The starting design is a 118-residue nanobody against SoxS from Paracoccus. Its structures, and every gain or loss in binding described here, come from computation rather than experiment. Residues are numbered sequentially along each chain, not by an antibody scheme.

Target sequence: MGAAAVMLPLGVRAAPPSGWRLMMVESPACHHCRAWHAQIGPGYAASAAGRAAPILHVDVDGPYPDGLALARRPWITPTFVLLSDGSEAGRIEGYVGQRYFYPVLEEMMRGAGLTLGA

Starting nanobody: QVQLQESGGGLVQAGGSLRLSCAASGTTDNIISMGWYRQAPGKERELVAGITDDGRTHYADSVKSRFTISRDNAKNTVYLQMNSLKPEDTAVYYCAADVLIYRSEQYWGQGTQVTVSS

Predicted complex (target, then binder):
């Protein structure tokens, strides 16, 4: 039973993240990022938004995933970028707080054409 | 509401320096970032430099290493130190503040003229 070796070309950039993703651009020194992690982070993956757009955590100073198409380089932390196959479909700059995070995020998701499941 | 007042513009020879100030007043508790934009005649307004409420700075490539943004938190004041000025830096410089309550809103000063002569 021989194993087939798949030879990838040298120098090819990794494919961008596939599907819908929420990229959270953050910094360890960011007070608002810490608030998000305390208030939203533990429940995000299980939420309707989190199931539809799994989180990607990225340091504002990089490295960023390869192959992204962003409107502009983020510099405010946190910034939440909705990605569709690596292309920016919308962004929220700043953390609106626990009460409004999901309503604001889900409005952006619907405006971008993301269907939230039951 | 947030009110922004710029000062420190003027006429300077190429290679010279200027320091712009922007004082924020009113309801300043929810300012998440402040920054400087500029608009030269016939051009679109562009971001020059920004600083977040946790002190992270950002610069346009055209001004990196020549301009420095800083903040005095006690006075809600942001400064732009502009060194090694060039004729292409000639523009009206606007202070802006990003305020986040429910949605992000941007407030603007009235602008200050910077003219760099050859």
């Amino acid at each position: 039973m021989g194993a087939a070796a798949v030879m990838l070309p040298l120098g090819v950039r990794a494919a961008p993240p596939s599907g819908w993703r929420l990229m959270m651009v953050e910094s360890p020194a960011c007070h608002h990022c810490r608030a998000w992690h305390a208030q939203i982070g533990p429940g995000y993956a299980a939420s309707a938004a989190g199931r539809a757009a799994p989180i990607l955590h990225v340091d504002v100073d990089g490295p960023y995933p390869d192959g992204l198409a962003l409107a502009r380089r983020p510099w405010i932390t946190p910034t939440f970028v909705l990605l569709s196959d690596g292309s920016e479909a919308g962004r929220i700059e700043g953390y609106v707080g626990q009460r409004y995070f999901y309503p604001v995020l889900e409005e952006m998701m619907r405006g971008a054409g993301l269907t939230l499941g039951a | 509401q947030v009110q922004l007042q710029e000062s420190g513009g003027g006429l300077v020879q190429a290679g010279g320096s200027l320091r712009l100030s922007c004082a924020a007043s009113g309801t300043t508790d929810n300012i998440i970032s402040m920054g400087w934009y500029r608009q030269a005649p016939g051009k679109e307004r562009e971001l020059v430099a920004g600083i977040t409420d946790d002190g992270r700075t950002h610069y346009a490539d055209s001004v990196k290493s020549r301009f420095t943004i800083s903040r005095d938190n006690a006075k809600n004041t942001v400064y732009l130190q502009m060194n090694s000025l060039k004729p292409e830096d000639t523009a009206v410089y606007y202070c802006a503040a990003d305020v986040l309550i429910y949605r992000s809103e941007q407030y603007w000063g009235q602008g200050t003229q910077v003219t760099v002569s050859s």

The nanobody's S33, L47, T52 and H58 gather around target W75, with S33 also touching I76. In CDR2, D53 hydrogen-bonds to target H32, and R56 reaches target V60 and D61. In CDR3, L100 lies on the target's G94–V96 loop, Y102 rests against target Y100, and R103 forms a salt bridge with target E107. Each mutant is compared with the parent sequence, the best design up to that point.

## Mutant 1: T52→Y and D53→V

In CDR2, T52 packs against target W75, and D53 hydrogen-bonds to target H32. Replacing both is predicted to make binding much worse. The mutant has no reliable pose. Tyrosine may crowd W75, and valine cannot form the hydrogen bond, but their effects cannot be separated here.

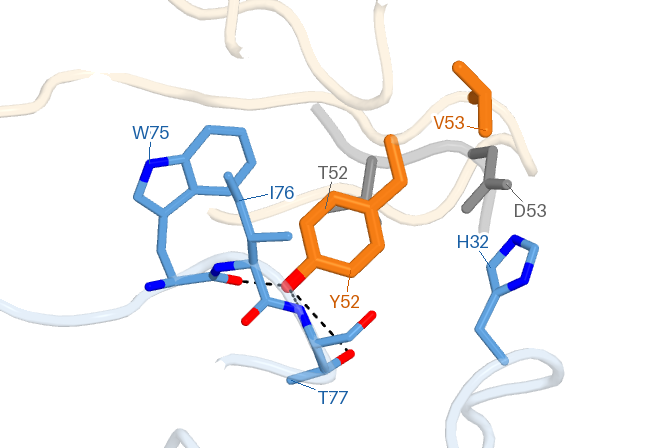
T52→Y and D53→V beside target H32, W75, I76 and T77, with old side chains gray, new ones orange and target residues blue. Throughout, dashed lines are the polar contacts of just the one model drawn; a bond that most other predictions lack is treated as absent in the text.

## Mutant 2: I32→L and L100→S

The nanobody's I32, in CDR1, only grazes target I76, E93 and G94, while L100 covers target G94, Y95 and V96. Predicted binding is weaker, and the mutant cannot be placed with confidence. Serine gives up leucine's nonpolar surface, a plausible cost, though I32→L may also contribute.

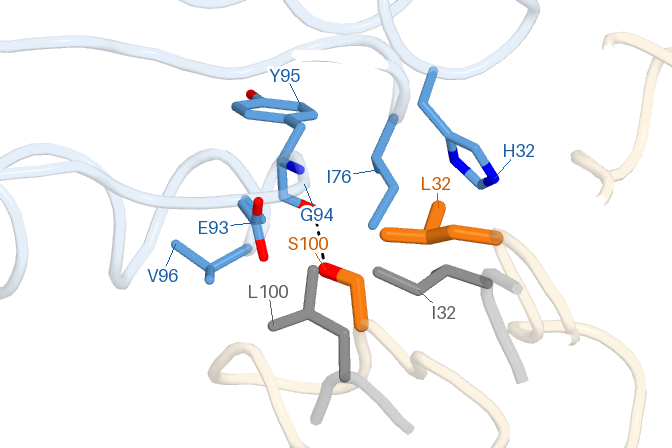
I32→L and L100→S with target I76 and E93–V96.

## Mutant 3: I32→V

This replacement removes one carbon from the CDR1 side chain that brushes target I76, E93 and G94. The predicted effect is negative, and no dependable pose emerges. Such light contacts hardly explain the loss; isoleucine may help support the nanobody's own loops.

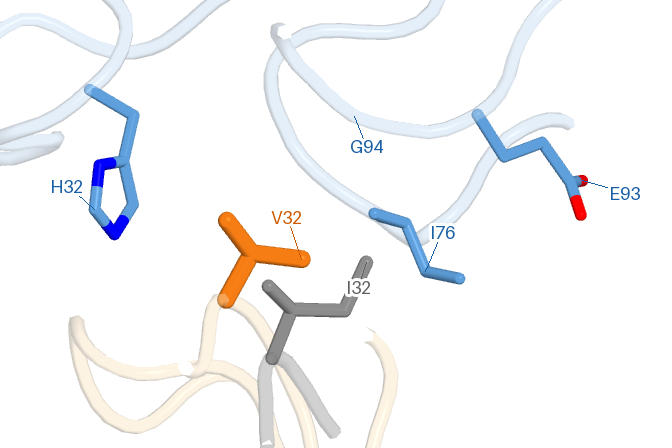
I32→V near target I76, E93 and G94.

## Mutant 4: R56→F

R56, in CDR2, lies against target V60 and pairs with target D61. The phenylalanine mutant is predicted to bind worse. Its position on the target is uncertain, but an uncharged ring cannot keep the salt bridge and probably suits this polar spot poorly.

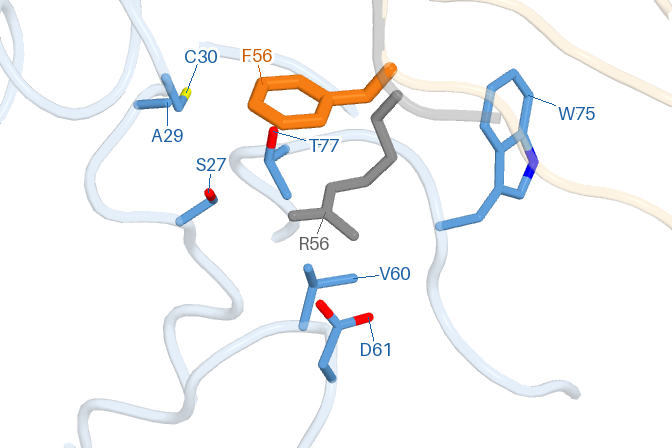
R56→F with target V60, D61 and W75.

## Mutant 5: L100→G

Glycine removes the CDR3 side chain that covers target G94, Y95 and V96. Predicted binding is far weaker, with no trustworthy pose. Leucine's nonpolar packing appears to be an anchor, and glycine may also loosen CDR3.

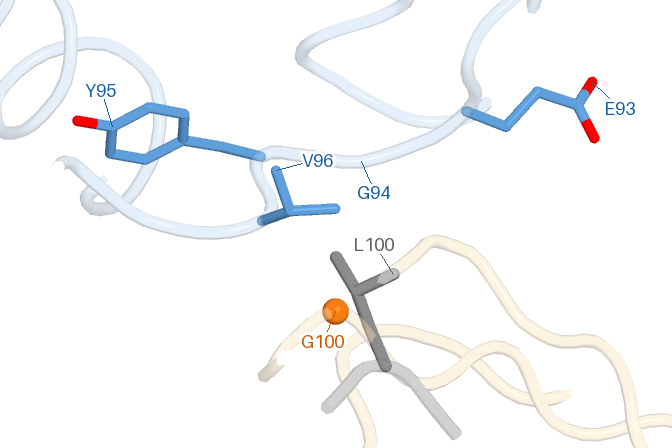
L100→G at target E93–V96.

## Mutant 6: T52→S

Serine keeps the hydroxyl of the nanobody's T52, which packs on target W75, but lacks its methyl group. This mutant is predicted to bind worse. S52 only skims W75, suggesting that the methyl supplies useful contact with the ring.

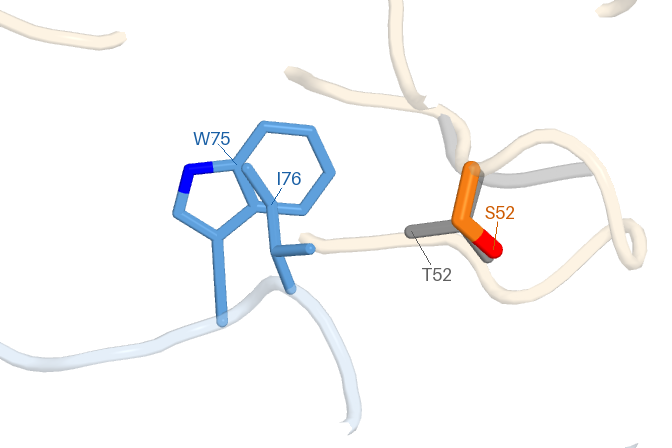
T52→S next to target W75 and I76.

## Mutant 7: T52→V

Valine keeps the branched shape that T52 presents to target W75, with a methyl in place of the hydroxyl. The predicted effect is negative, and the pose is unresolved. Taken with the serine result, this suggests that both threonine's shape and its hydroxyl matter.

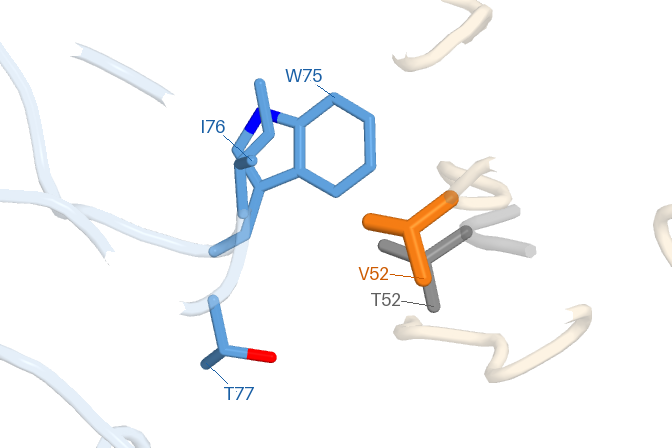
T52→V beside target W75, I76 and T77.

## Mutant 8: D98→T

D98, in CDR3, makes only glancing contact with target I76. With threonine there, predicted binding is stronger, and this mutant becomes the parent sequence. T98 touches I76 just as lightly, so added contact does not explain the gain. Removing a charge beside a hydrophobic side chain may be what helps.

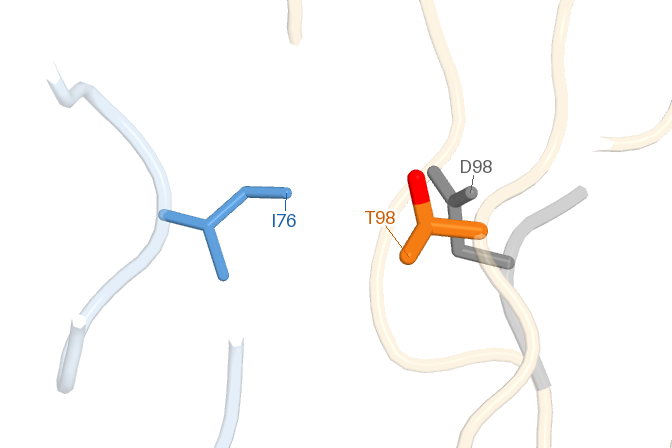
D98→T with target I76.

## Mutant 9: I51→L and T52→S

In CDR2, I51 scarcely meets target W75, while T52 packs against it. The pair of replacements is predicted to bind worse. Both new residues only brush W75. The lost threonine packing echoes mutant 6 and could account for the result, leaving leucine's effect unknown.

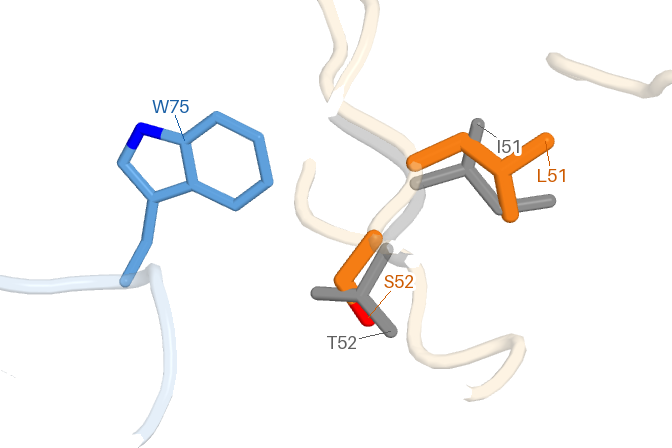
I51→L and T52→S near target W75.

## Mutant 10: L100→E

Glutamate puts a charge where the nanobody's L100 rests on target G94, Y95 and V96. The predicted effect is strongly negative. Yet E100 keeps those contacts and adds hydrogen bonds to the backbone of Y95 and V96. These probably fail to repay the cost of stripping water from a carboxylate, especially with target E93 nearby.

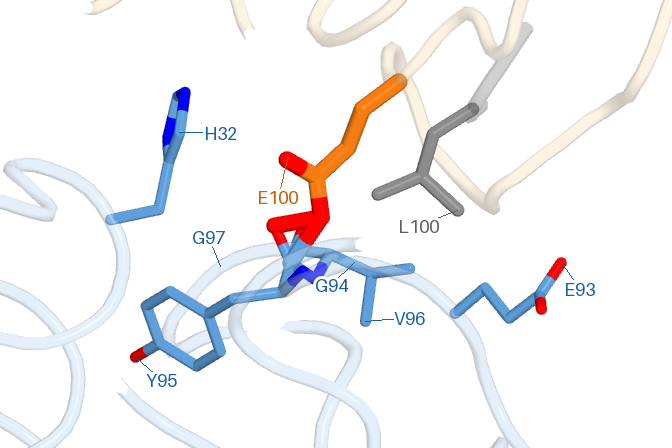
L100→E with target H32 and E93–G97.

## Mutant 11: H58→N and S104→P

H58, in CDR2, sits against target W75, and S104, in CDR3, against target E93. Predicted binding is weaker with the two replaced. N58 still meets W75, P104 lies on target I92, and T52 gains contact with target I76, so the contacts offer no clear explanation. Losing histidine's ring or stiffening CDR3 could each be responsible.

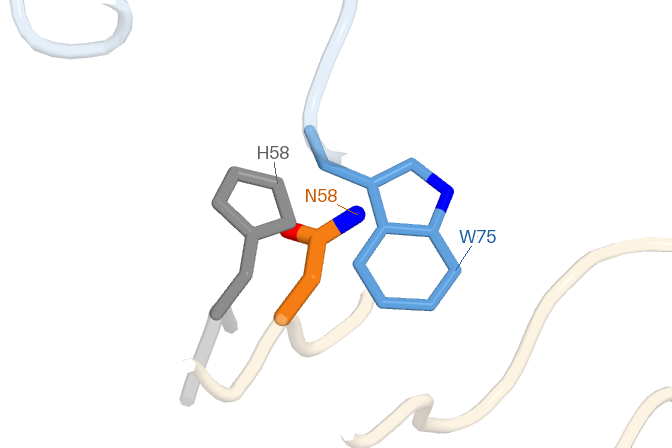
H58→N beside target W75.

## Mutant 12: M34→R and S104→G

M34, in CDR1, has only marginal contact with target W75, while S104 packs on target E93. This mutant is predicted to bind better, and both replacements enter the parent sequence.

R34 stays marginal to W75 and G104 only grazes E93, but the interface shifts around them. Framework Y37 hydrogen-bonds to target W75, and R103 gains packing on target I92 and a backbone-to-backbone hydrogen bond with E93. Meanwhile R56 leaves target V60 and D61, and Y102 leaves target Y100. Glycine may let CDR3 settle along the target's strand, though neither replacement can be credited alone.

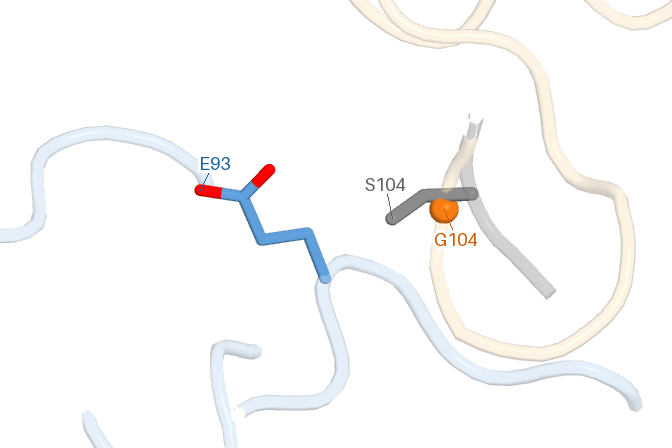
S104→G next to target E93.

## Mutant 13: R103→E

The nanobody's R103 now packs on target I92 and M108, hydrogen-bonds to the backbone of R91, and pairs its own backbone with that of E93. Reversing its charge is predicted to make binding much worse, and no credible pose remains. Glutamate lacks arginine's reach and side-chain hydrogen-bond donors, and may be repelled by target E93 and E107.

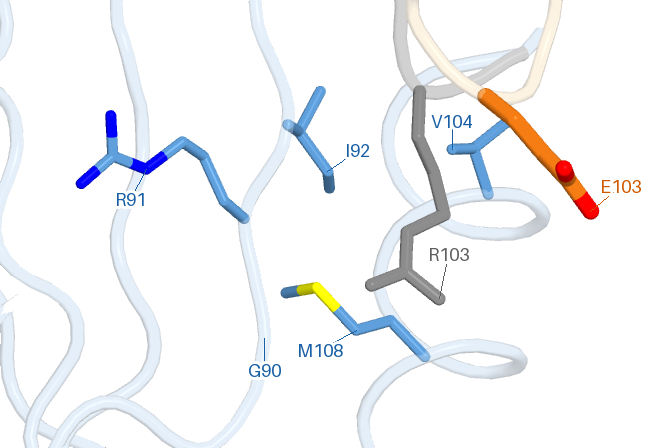
R103→E, overlaid on the parent's pose, with target R91, I92, V104 and M108.

## Mutant 14: D53→S

D53, in CDR2, hydrogen-bonds to target H32. With serine, predicted binding is far weaker. S53 makes no lasting contact with the target, and new packing of Y102 on target V104 does not compensate. The histidine seems to need aspartate's reach or charge, which fits mutant 1 as well.

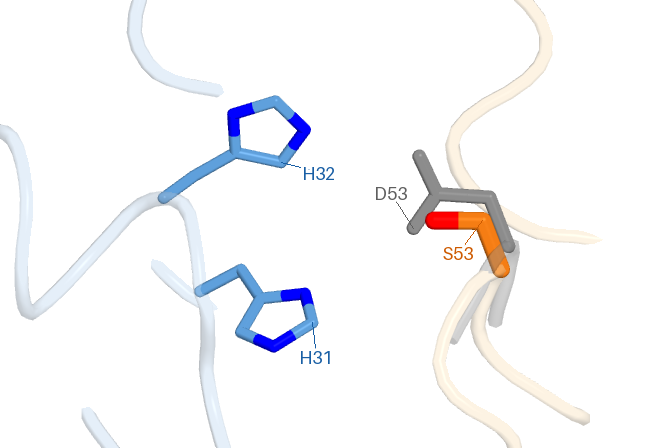
D53→S near target H31 and H32.

## Mutant 15: S33→A

S33, in CDR1, lies against target W75 and I76. The predicted effect of alanine is positive, and it is carried into the parent sequence. A33 keeps both contacts, Y102 gains packing on target V104 and E107, and Y37 loses its hydrogen bond to W75. A methyl probably suits these hydrophobic neighbors better than a partly buried hydroxyl does.

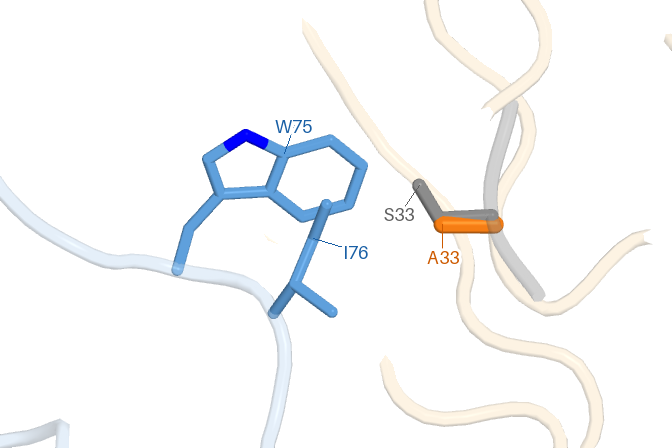
S33→A against target W75 and I76.

## Mutant 16: I51→V

Valine shortens I51, the CDR2 residue at the fringe of target W75. Predicted binding is essentially unchanged, so the parent sequence stays. V51 touches W75 just as faintly, consistent with a side chain that contributes little to the interface.

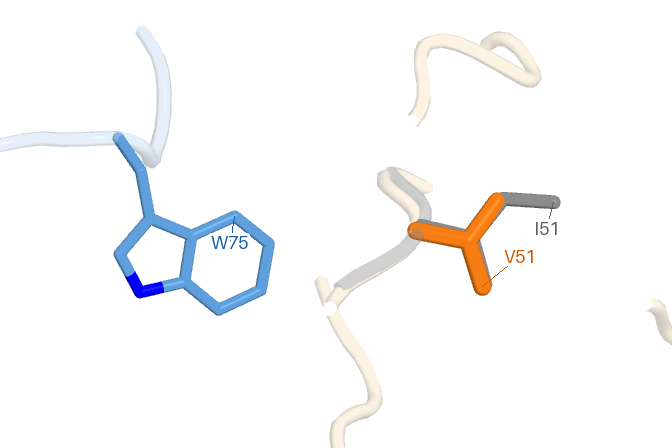
I51→V with target W75.

## The best design and what SoxS wants

Mutant 15 is the best overall. It carries S33→A, M34→R, D98→T and S104→G, has a confidently modelled interface, and is predicted to bind much better than the starting design.

Final nanobody: QVQLQESGGGLVQAGGSLRLSCAASGTTDNIIARGWYRQAPGKERELVAGITDDGRTHYADSVKSRFTISRDNAKNTVYLQMNSLKPEDTAVYYCAATVLIYRGEQYWGQGTQVTVSS

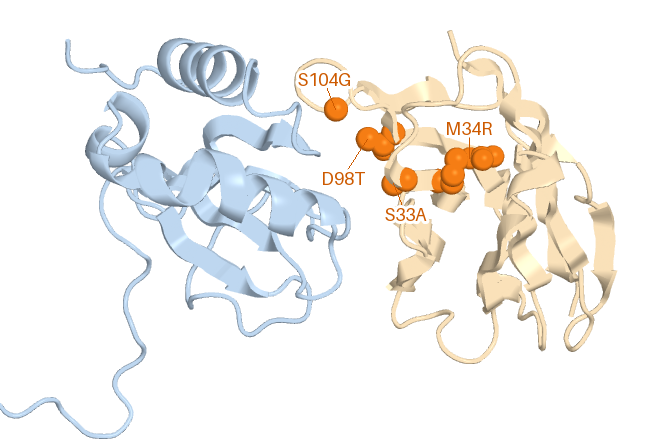
The whole final complex, with the target pale blue, the nanobody pale orange and side chains that differ from the start as orange spheres.

Around target W75 and I76, the predictions favor a close, largely nonpolar fit. The nanobody's A33, L47 and H58 pack on W75, R56 hydrogen-bonds to its backbone, and A33 and T98 rest on I76. Alanine is preferred to serine at 33, and threonine to aspartate at 98. Threonine at 52 and isoleucine at 32 outperform the close analogues tried, although neither is a main contact in the final model.

Three other nanobody positions appear to carry the interface: aspartate at 53 for target H32, hydrophobic leucine at 100 for the G94–V96 loop, and long, positive arginine at 103 along target R91–E93 and against M108. Beside R103, Y102 packs on target V104 and hydrogen-bonds to E107. Arginine at 34 and glycine at 104 are favored as a pair.

The predictions argue against shortening D53, putting phenylalanine at 56, removing the side chain at 100, or placing a negative charge at 100 or 103, even where it brings extra hydrogen bonds.